# Minibinder changes against a BlaI/MecI/CopY family regulator

The target is a BlaI/MecI/CopY family transcriptional regulator from Verrucomicrobium.

Target sequence: MKRKLHELSRRERQIMELILVKGSASAAEVEAGIPDAPSYSAIRALLRILEEKGHLKHREEGGRYVYEPIEAPQTASRSALQQVVKTFFGGSLADAVAAFVDDKDGDLSSDELKRLEDIIKKAGKPGSEPRAS

Starting design, a 92-residue minibinder: GFYYLNGKRVFAGVIPDGGPDLYDILFLYDGKFYLFLADEPFPEDYPSPAEYAKDVDENPEKYDVEKNELSRQDFVDILEALGEDAEEILNQ

Folding the sequences together gives this model.
């Protein structure tokens, strides 16, 4: 089940939005990045509360904590999709996509088709993200 | 929770720390708001707010009171993040 952010306080949402945009942040970086920020001590407390709630995790860098979002697990959805592709399409994602595109009664709107096209173009570009071997 | 010391309302709570040996204590005493960082464990229960308030009053340098004071808004922000009713806490 995907964790919802729906009941965070206003200040918690500001902090989460900043960290999601930056990828990670220390308390000092949060203080610098929010207009009308809470004091440094209050930010430390809020970051710890967000961590206890399961929204953030930290690591130590140079004697300070750096916080980053806990990613919602996408593994269940990805694993299910991968299994369908393996079982019914011989491991070919292209064949699975083709089945949806070829189906005249398939419900791929023009907007969804464009989105798929953009995703494929982006994925074909070299060097936009490092890849693990 | 809420407690009273000499007719004044005291709130004390432990905020989950960022490490196993650190504790944050959110504290309202004598109309002022504090966040103290403690590096010692508390008793099995949260400390009595009256006992803690007395220790703060008698040993302000131990708790670095001037450095650890929060604004009212910061105190409210933390209480709301903890799921407490800040208006109820501040209006008693």
């Amino acid at each position: 089940m995907k964790r919802k952010l729906h009941e965070l306080s206003r200040r918690e949402r500001q902090i989460m939005e900043l960290i999601l945009v930056k990828g990670s942040a220390s308390a000092a970086e949060v203080e610098a990045g929010i207009p009308d920020a809470p004091s440094y001590s209050a930010i430390r407390a809020l970051l710890r509360i967000l961590e206890e709630k399961g929204h953030l995790k930290h690591r130590e860098e140079g004697g300070r904590y750096v916080y980053e979002p806990i990613e919602a697990p996408q593994t269940a959805s990805r694993s299910a999709l991968q299994q369908v592709v393996k079982t019914f399409f011989g491991g070919s994602l292209a064949d699975a996509v083709a089945a949806f595109v070829d189906d005249k009664d398939g419900d791929l709107s023009s907007d969804e088709l464009k989105r798929l096209e953009d995703i494929i173009k982006k994925a074909g570009k070299p060097g936009s993200e490092p890849r693990a071997s | 929770g809420f407690y009273y010391l000499n007719g004044k309302r005291v709130f004390a709570g432990v905020i989950p720390d960022g490490g196993p040996d650190l504790y944050d204590i959110l504290f309202l005493y004598d109309g002022k708001f504090y966040l103290f960082l403690a590096d010692e464990p508390f008793p099995e229960d949260y400390p009595s707010p009256a006992e803690y308030a007395k220790d703060v009053d008698e040993n302000p340098e131990k708790y670095d009171v001037e450095k650890n004071e929060l604004s009212r808004q910061d105190f409210v922000d933390i209480l709301e993040a903890l799921g407490e009713d800040a208006e109820e806490i501040l209006n008693q």

Nothing here was measured: the structures were modelled, and every statement about binding was inferred from those models.

## Helix 2 and its neighbors

Trial 1 took the starting design as the baseline and made four changes: P16D, L35F, I78V and A81I. Pro16, in a loop, lightly touched the target's Arg48 and Glu52. Leu35, on strand 4, lay against the target's Ser41. On helix 2, Ile78 nestled among the target's Ala42, Ala45 and Leu46, while Ala81 sat against Glu12 and Ile49, its backbone hydrogen-bonding to Lys53.

The complex with all four changes was predicted to be much looser than with the baseline, which stayed as it was. The model gave no dependable placement for the variant, so its new contacts are unknown. Ile81 is bulkier than alanine and may have crowded a close contact, but the trial could not separate the four changes.

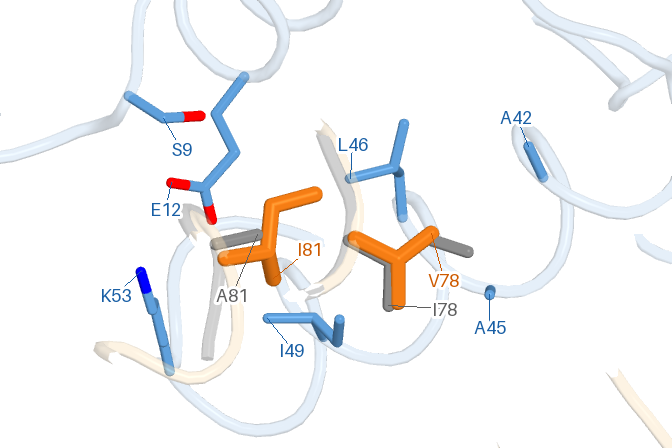
Close-up of A81I and I78V laid onto the earlier design's pose, with old side chains gray, new ones orange, and target residues including Glu12, Ala45 and Ile49 blue. Here and below, any dashes link polar atoms that lie close in one sampled model; the description keeps to bonds found in a majority of the models.

Trial 2 made D17E, G18D and A81Y. Asp17 brushed the target's Arg48 from the loop, and its neighbor Gly18 had no steady contact with the target. Ala81 held the helix 2 position described above, against Glu12 and Ile49.

Affinity after the three changes was predicted to stand far below that of the baseline, which was kept. Again the modelled binder had no reliable position on the target. Tyr81 brought a large aromatic ring to a spot that had held a very small side chain, a plausible but unisolated cause.

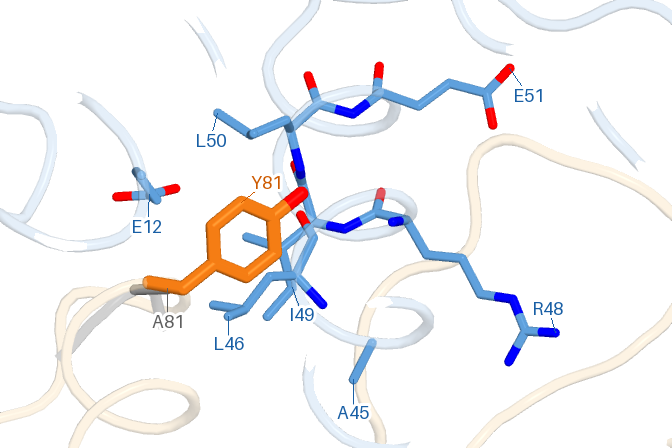
Close-up of A81Y laid onto the earlier design's pose, with target residues including Glu12, Leu46 and Ile49.

Trial 3 made P16K, D77E, A81M and L82E. Pro16 touched Arg48 and Glu52 only lightly. Asp77, on helix 2, formed a salt bridge with the target's Arg11. Ala81 met Glu12 and Ile49, and Leu82 beside it also rested on Ile49.

The predicted outcome was a large loss of affinity, and the baseline did not change. No trustworthy arrangement of the complex emerged. Glu82 would have put a charge where leucine had met nonpolar Ile49, which may have contributed, though any of the four changes could have mattered.

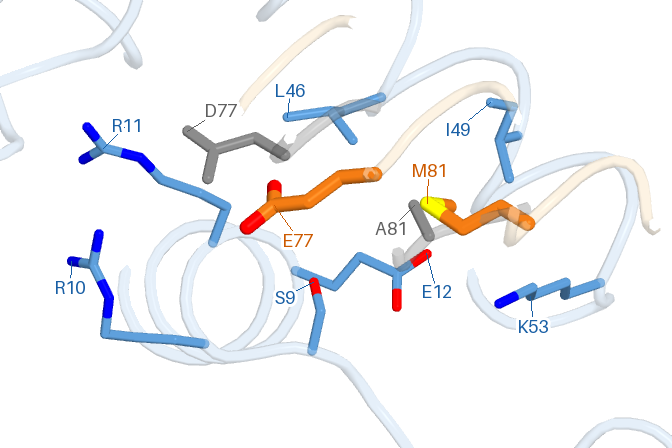
Close-up of A81M and D77E, with target residues including Arg11, Glu12 and Ile49.

Trial 4 made L37K, I78T and A81E. Leu37, on strand 4, made slight contact with the target's Arg44 and Arg48. Ile78 filled the space beside Ala42, Ala45 and Leu46, and Ala81 lay against Glu12 and Ile49.

Against the target, this binder was predicted to be a marked regression from the baseline, which was retained. The variant's pose was too uncertain to read contacts from. Lys37 would have carried the same positive charge as the two nearby arginines, a possible source of repulsion, but its share of the loss is unknown.

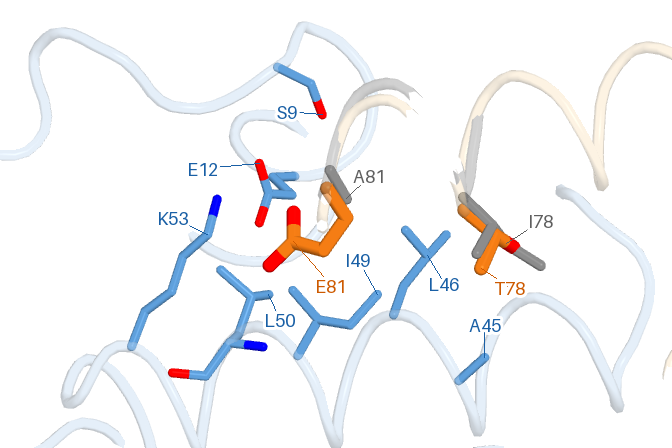
Close-up of A81E and I78T laid onto the earlier design's pose, with target residues including Glu12, Ala45 and Ile49.

Trial 5 made one change, A81W. It replaced the small alanine on helix 2 that sat against the target's Glu12 and Ile49 and whose backbone hydrogen-bonded to Lys53.

Introduced into the baseline, A81W was predicted to produce a large loss in binding, so alanine stayed. The model could not settle on a position for the binder. Because nothing else changed, the loss belongs to this substitution, and the likely reason is that tryptophan was too bulky for the space alanine had occupied.

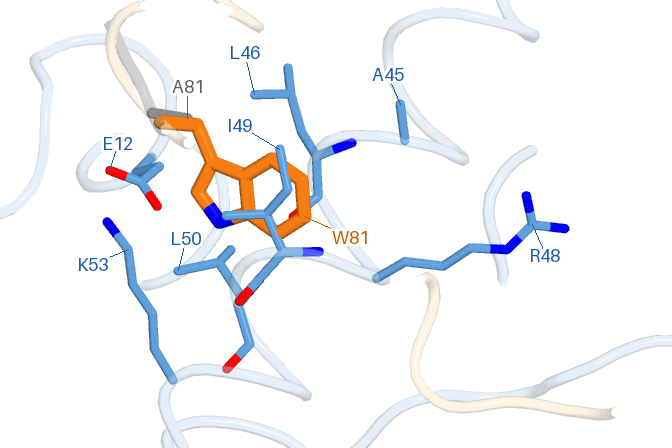
Close-up of A81W laid onto the earlier design's pose, with target residues including Glu12, Ile49 and Lys53.

## Strand 3, the nearby loop and helix 2

Trial 6 made G18Q, D24E and L70I. Gly18, in the loop, had no steady target contact. Asp24, on strand 3, lay against the target's Arg48 and formed a salt bridge with it. Leu70, on strand 5, made light contact with the target's Ser39 and Ala42.

The complex bearing these changes was likely no different from the baseline, which was left alone. Gln18 still made no steady contact, and Ile70 kept only a light touch on Ser39. Glu24 lost the salt bridge and rested on the target's Ala45 instead. The contacts alone do not explain why that loss carried no predicted cost.

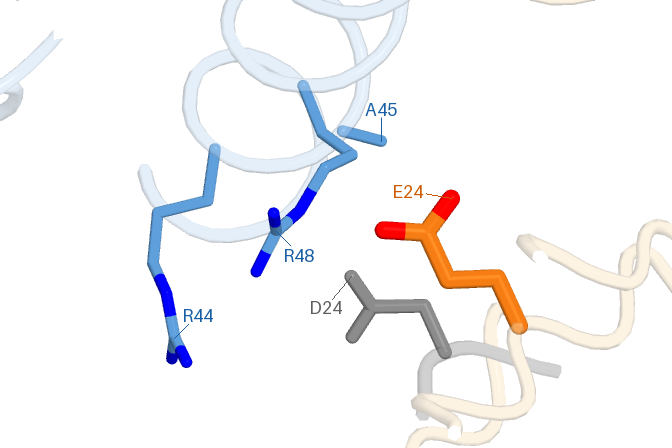
Close-up of D24E, with the target's Arg44, Ala45 and Arg48.

Trial 7 made P16R alone. Pro16 sat in the loop at the edge of the interface, lightly touching the target's Arg48 and Glu52.

Affinity after P16R was expected to stand about level with that of the baseline, and proline was kept. Arg16 retained a slight contact with Glu52 but none with Arg48. Although its charge is opposite to that of Glu52, no salt bridge appeared, which may be why nothing was gained.

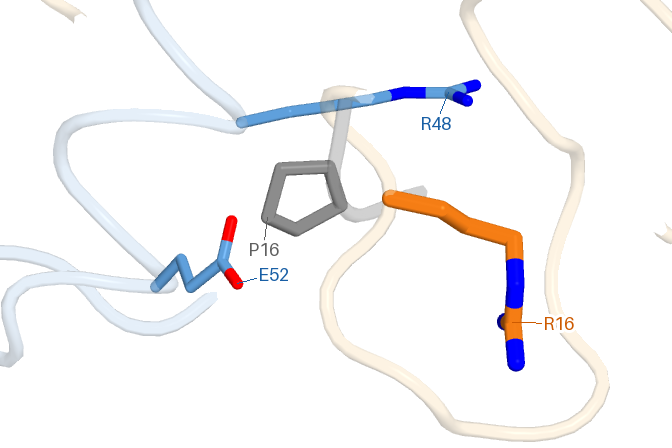
Close-up of P16R, with the target's Arg48 and Glu52.

Trial 8 made A81R alone, returning to the helix 2 alanine beside the target's Glu12 and Ile49.

The predicted outcome was a large loss of affinity, and alanine remained in the baseline. The modelled complex had no dependable pose. Arginine could in principle have paired with Glu12, so opposite charge was evidently not enough in the model; its much larger side chain probably did not fit.

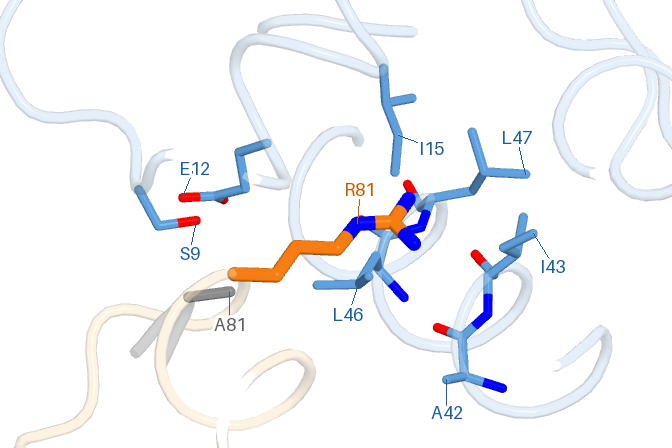
Close-up of A81R laid onto the earlier design's pose, with target residues including Glu12, Ala42 and Leu46.

## Strand 5 and helix 2 around Ser39

Trial 9 made D17P, L70D, D74E and I78V. Asp17 grazed the target's Arg48, and Leu70 lightly touched Ser39 and Ala42. Asp74, on helix 2, lay against Pro38 and Ala42 and hydrogen-bonded to both the backbone and the side chain of Ser39. Ile78 contacted Ala42, Ala45 and Leu46.

This combination was predicted to be a strong regression, so none of it was carried forward. Yet most contacts survived. Glu74 kept both hydrogen bonds to Ser39 and Val78 kept all three of its neighbors, while the backbone of Pro17 gained a hydrogen bond to Arg48. Elsewhere, Ile15 reached Ala45, Asp24 paired with Arg44 and Leu35 met Ala42. Only Asp70 lost its contact. The listed contacts do not account for so large a loss.

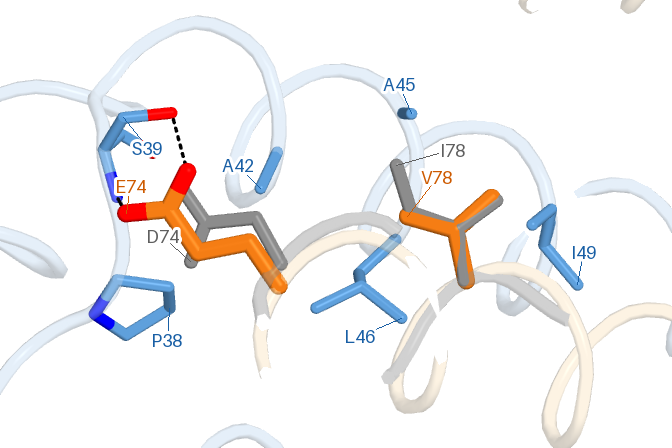
Close-up of D74E and I78V, with target residues including Pro38, Ser39 and Ala45.

Trial 10 made G18Y, L70S, D77L and I78V. Gly18 had no steady contact, and Leu70 lightly touched Ser39 and Ala42. Asp77 held its salt bridge with the target's Arg11, and Ile78 sat by Ala42, Ala45 and Leu46.

Introduced together, the four changes were predicted to produce a large loss in binding, and the baseline stood. The variant's placement could not be trusted. Leu77 had no charge with which to pair with Arg11, a likely contributor that the trial did not isolate.

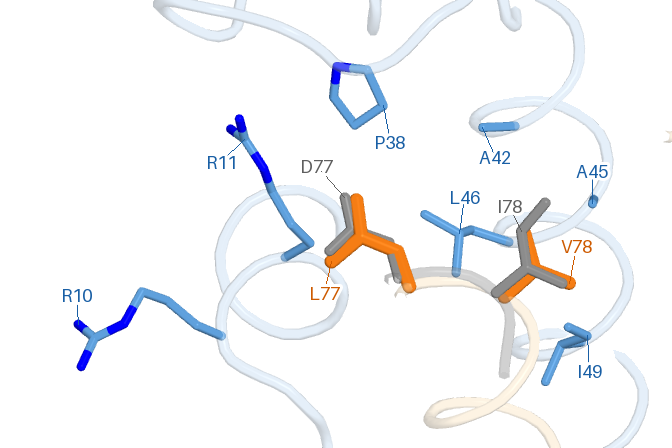
Close-up of I78V and D77L, with target residues including Arg11, Ala42 and Leu46.

## Strand 4 and helix 2

Trial 11 made N6D, G13N, L37F and I89V. Asn6 in a loop, Gly13 on strand 2 and Ile89 on helix 3 had no steady contact with the target. Leu37, on strand 4, slightly touched Arg44 and Arg48.

The complex with these changes was likely tighter than with the baseline, and all four were carried forward. None of the new residues made a steady target contact; Phe37 even lost the slight touch leucine had made. The contacts therefore do not explain the predicted gain, and no single change can claim it.

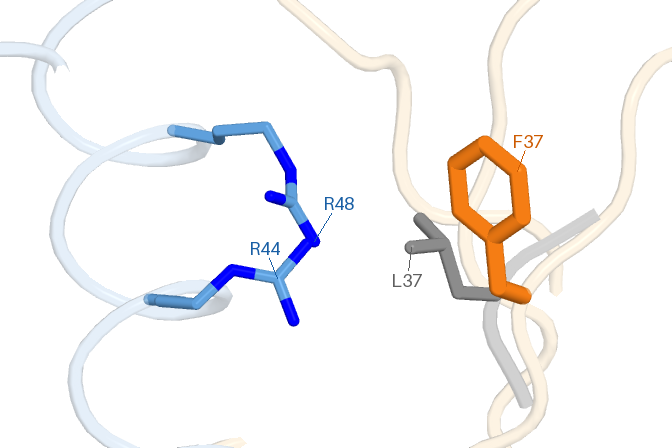
Close-up of L37F, with the target's Arg44 and Arg48.

Trial 12, built on that new baseline, made D77Q, I78Y, E80R and L82F, all on helix 2. Asp77 paired with Arg11, Ile78 lay among Ala42, Ala45 and Leu46, Glu80 lightly touched the target's Ser9, and Leu82 rested on Ile49.

Affinity was predicted to stand far below that of the baseline, which kept its four original residues here. No reliable pose was found. Gln77 is polar but uncharged, so it could not have replaced the salt bridge to Arg11; that may have been part of the cause.

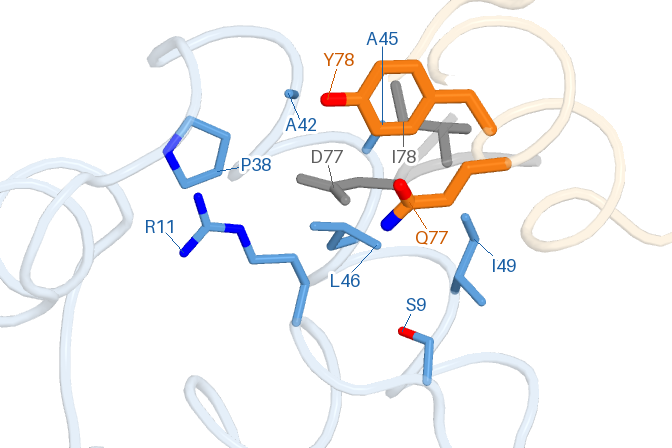
Close-up of I78Y and D77Q, with target residues including Arg11, Ala45 and Leu46.

Trial 13 made A38M, D55E and A86P. Ala38 sat on strand 4, Asp55 on helix 1 and Ala86 on helix 3, and none had a steady contact with the target.

The predicted outcome was a gain of affinity, and all three changes joined the baseline. The new residues still made no steady contact, but others did: Asp24 lay against Arg48, Leu35 against Ala45 and Phe37 against Arg44. The changes may have acted indirectly by shifting those residues, though which one mattered is unknown.

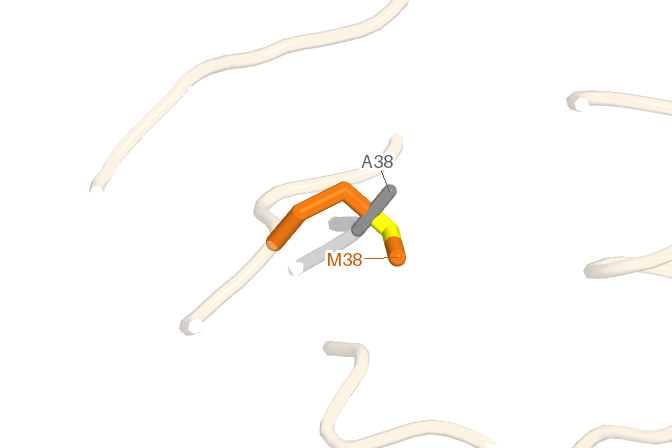
Close-up of A38M, with no target residue close enough to be drawn.

## Strand 3 and the edge of helix 2

Trial 14 made L22D alone. Leu22, on strand 3, had only a slight contact with the target's Tyr65.

L22D was predicted to be an improvement on the baseline, and it was carried forward. Asp22 formed a salt bridge with the target's Arg48, and its backbone hydrogen-bonded to the same residue. The likely reason is plain: a negative charge had been placed beside a positive one. Since this was the only change, the predicted gain is its own.

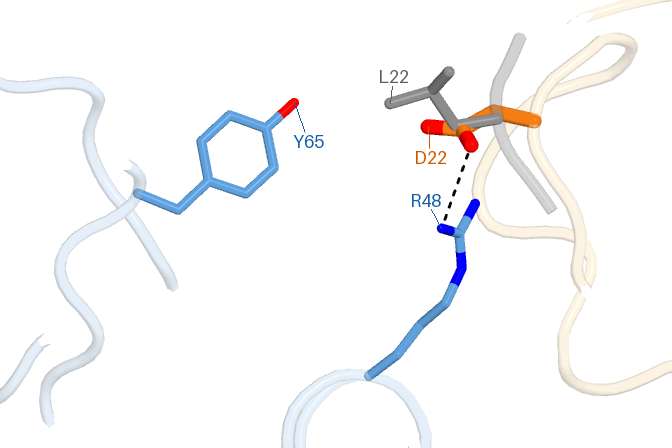
Close-up of L22D, with the target's Arg48 and Tyr65.

Trial 15 made D17H, N68S, E80H and A81N on the baseline that now held Asp22. Asp17 slightly touched Glu52. Asn68, on strand 5, lay against Ser41 and hydrogen-bonded to it. Glu80 lightly touched Ser9, and Ala81 met Glu12 and Ile49.

Together the changes were predicted to produce a large loss in binding, and none was kept. His17 gained contact and a hydrogen bond with Arg48. Asn81 gained a hydrogen bond to Ser9 and contact with Leu46, while keeping alanine's contacts. His80 still only grazed Ser9. Ser68 kept its hydrogen bond but less of the surrounding contact, and Asp24 no longer lay against Arg48. These modest losses do not clearly explain the size of the drop.

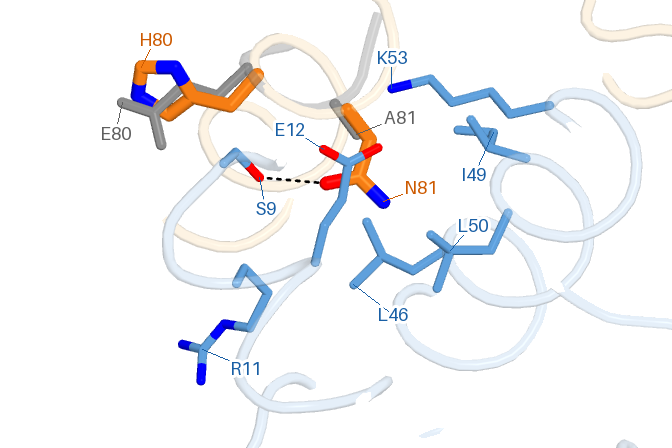
Close-up of A81N and E80H, with target residues including Ser9, Glu12 and Ile49.

Trial 16 made D22L, D24T, E80V and A81L. Asp22 and Asp24 both formed salt bridges with Arg48, Glu80 lightly touched Ser9, and Ala81 lay against Glu12 and Ile49.

The complex was likely looser than with the baseline, which kept all four original residues. Leu22 was back to a slight touch on Tyr65, and Thr24 kept only a hydrogen bond to Arg48. Meanwhile Val80 settled against Ser9, Leu81 added Leu46 and Leu50 to alanine's contacts, and Leu70 reached Ala42. Losing two negative charges beside Arg48 probably outweighed the added nonpolar contact.

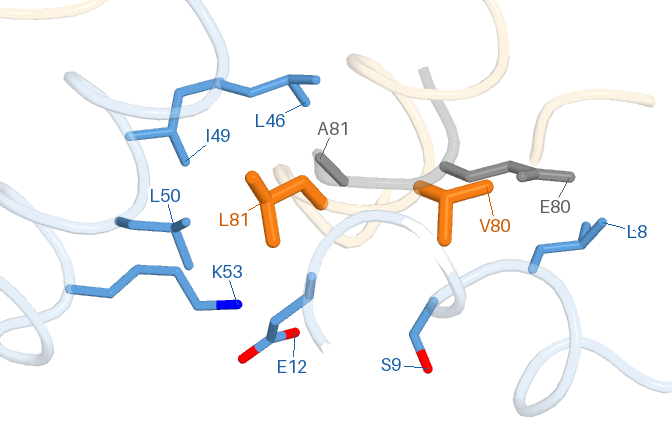
Close-up of A81L and E80V, with target residues including Ser9, Leu46 and Leu50.

## Loop and outer strands

Trial 17 made G19N alone. Gly19 sat in the loop before strand 3, without a steady target contact.

Affinity after G19N was expected to stand about level with that of the baseline, so glycine was kept. Asn19 made no steady contact either, which fits the lack of predicted change.

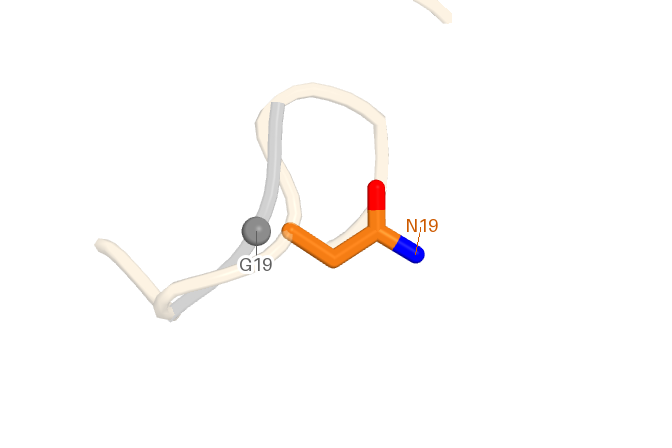
Close-up of G19N, with no target residue close enough to be drawn.

Trial 18 made Y4E, D30E and F33P. Tyr4 on strand 1, Asp30 in a loop and Phe33 on strand 4 all lacked steady contact with the target.

The set was predicted to bring about no change from the baseline, and it was not adopted. The new residues remained out of contact. Elsewhere, Asp22 gained a salt bridge with Arg44 and a hydrogen bond to Tyr65, and Asp24 also paired with Arg44, while the binder's Glu66 lost its salt bridge with that arginine. These exchanges may have roughly cancelled out.

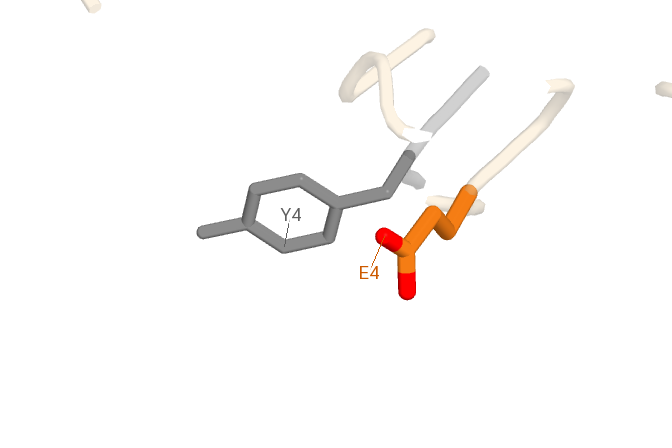
Close-up of Y4E, with no target residue close enough to be drawn.

## The final design

The best design was the baseline set in trial 14. It carried N6D, G13N, L22D, L37F, A38M, D55E, A86P and I89V, and was predicted to bind far better than the starting design.

Final design: GFYYLDGKRVFANVIPDGGPDDYDILFLYDGKFYLFFMDEPFPEDYPSPAEYAKEVDENPEKYDVEKNELSRQDFVDILEALGEDPEEVLNQ

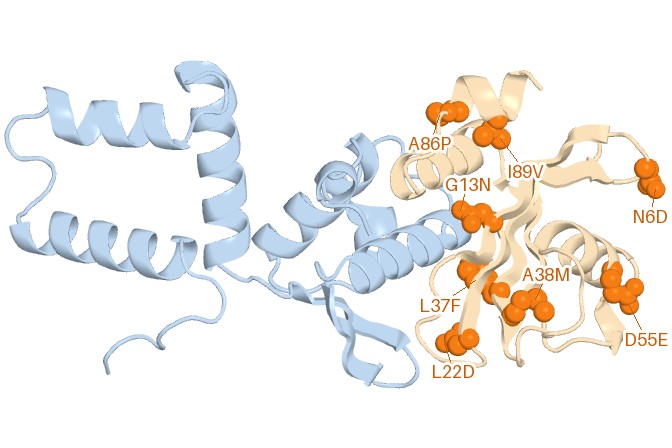
The whole final complex, with the target pale blue, the binder pale orange, and the side chains that differ from the start shown as orange spheres.

## What this target wants from a binder

The predictions favor negative charge on strand 3, facing the target's Arg48. Asp22 is the clearest case, because L22D was tested alone. Asp24 also pairs with Arg48, but the evidence there is mixed: glutamate came in a set with no predicted change, threonine in a set that was worse.

On helix 2, position 81 favors a small side chain. Tryptophan and arginine each brought a large predicted loss on their own, and every other replacement, all larger than alanine, came in a set that lost. Extra contacts from asparagine or leucine did not rescue those sets.

The rest of helix 2 is best left with the character it has: acids at 74 and 77 for Ser39 and Arg11, and nonpolar residues at 78 and 82 for the surfaces around Ala45 and Ile49. Every set that altered these positions fell far behind, even with similar residues, but none was tested alone, so this advice is cautious.

On strand 4, Phe37 came with a predicted gain and lysine with a large loss, both in mixed sets. An aromatic residue is the safer choice there, and positive charge near Arg44 and Arg48 is best avoided. On strand 5, Asn68 and Glu66 are worth keeping for their contacts with Ser41 and Arg44, though neither was tested alone.

Loop positions 16 and 19 look permissive, since P16R and G19N each changed little. Positions away from the target can still matter: two sets made largely or wholly of such changes were predicted to help, for reasons the contacts do not show.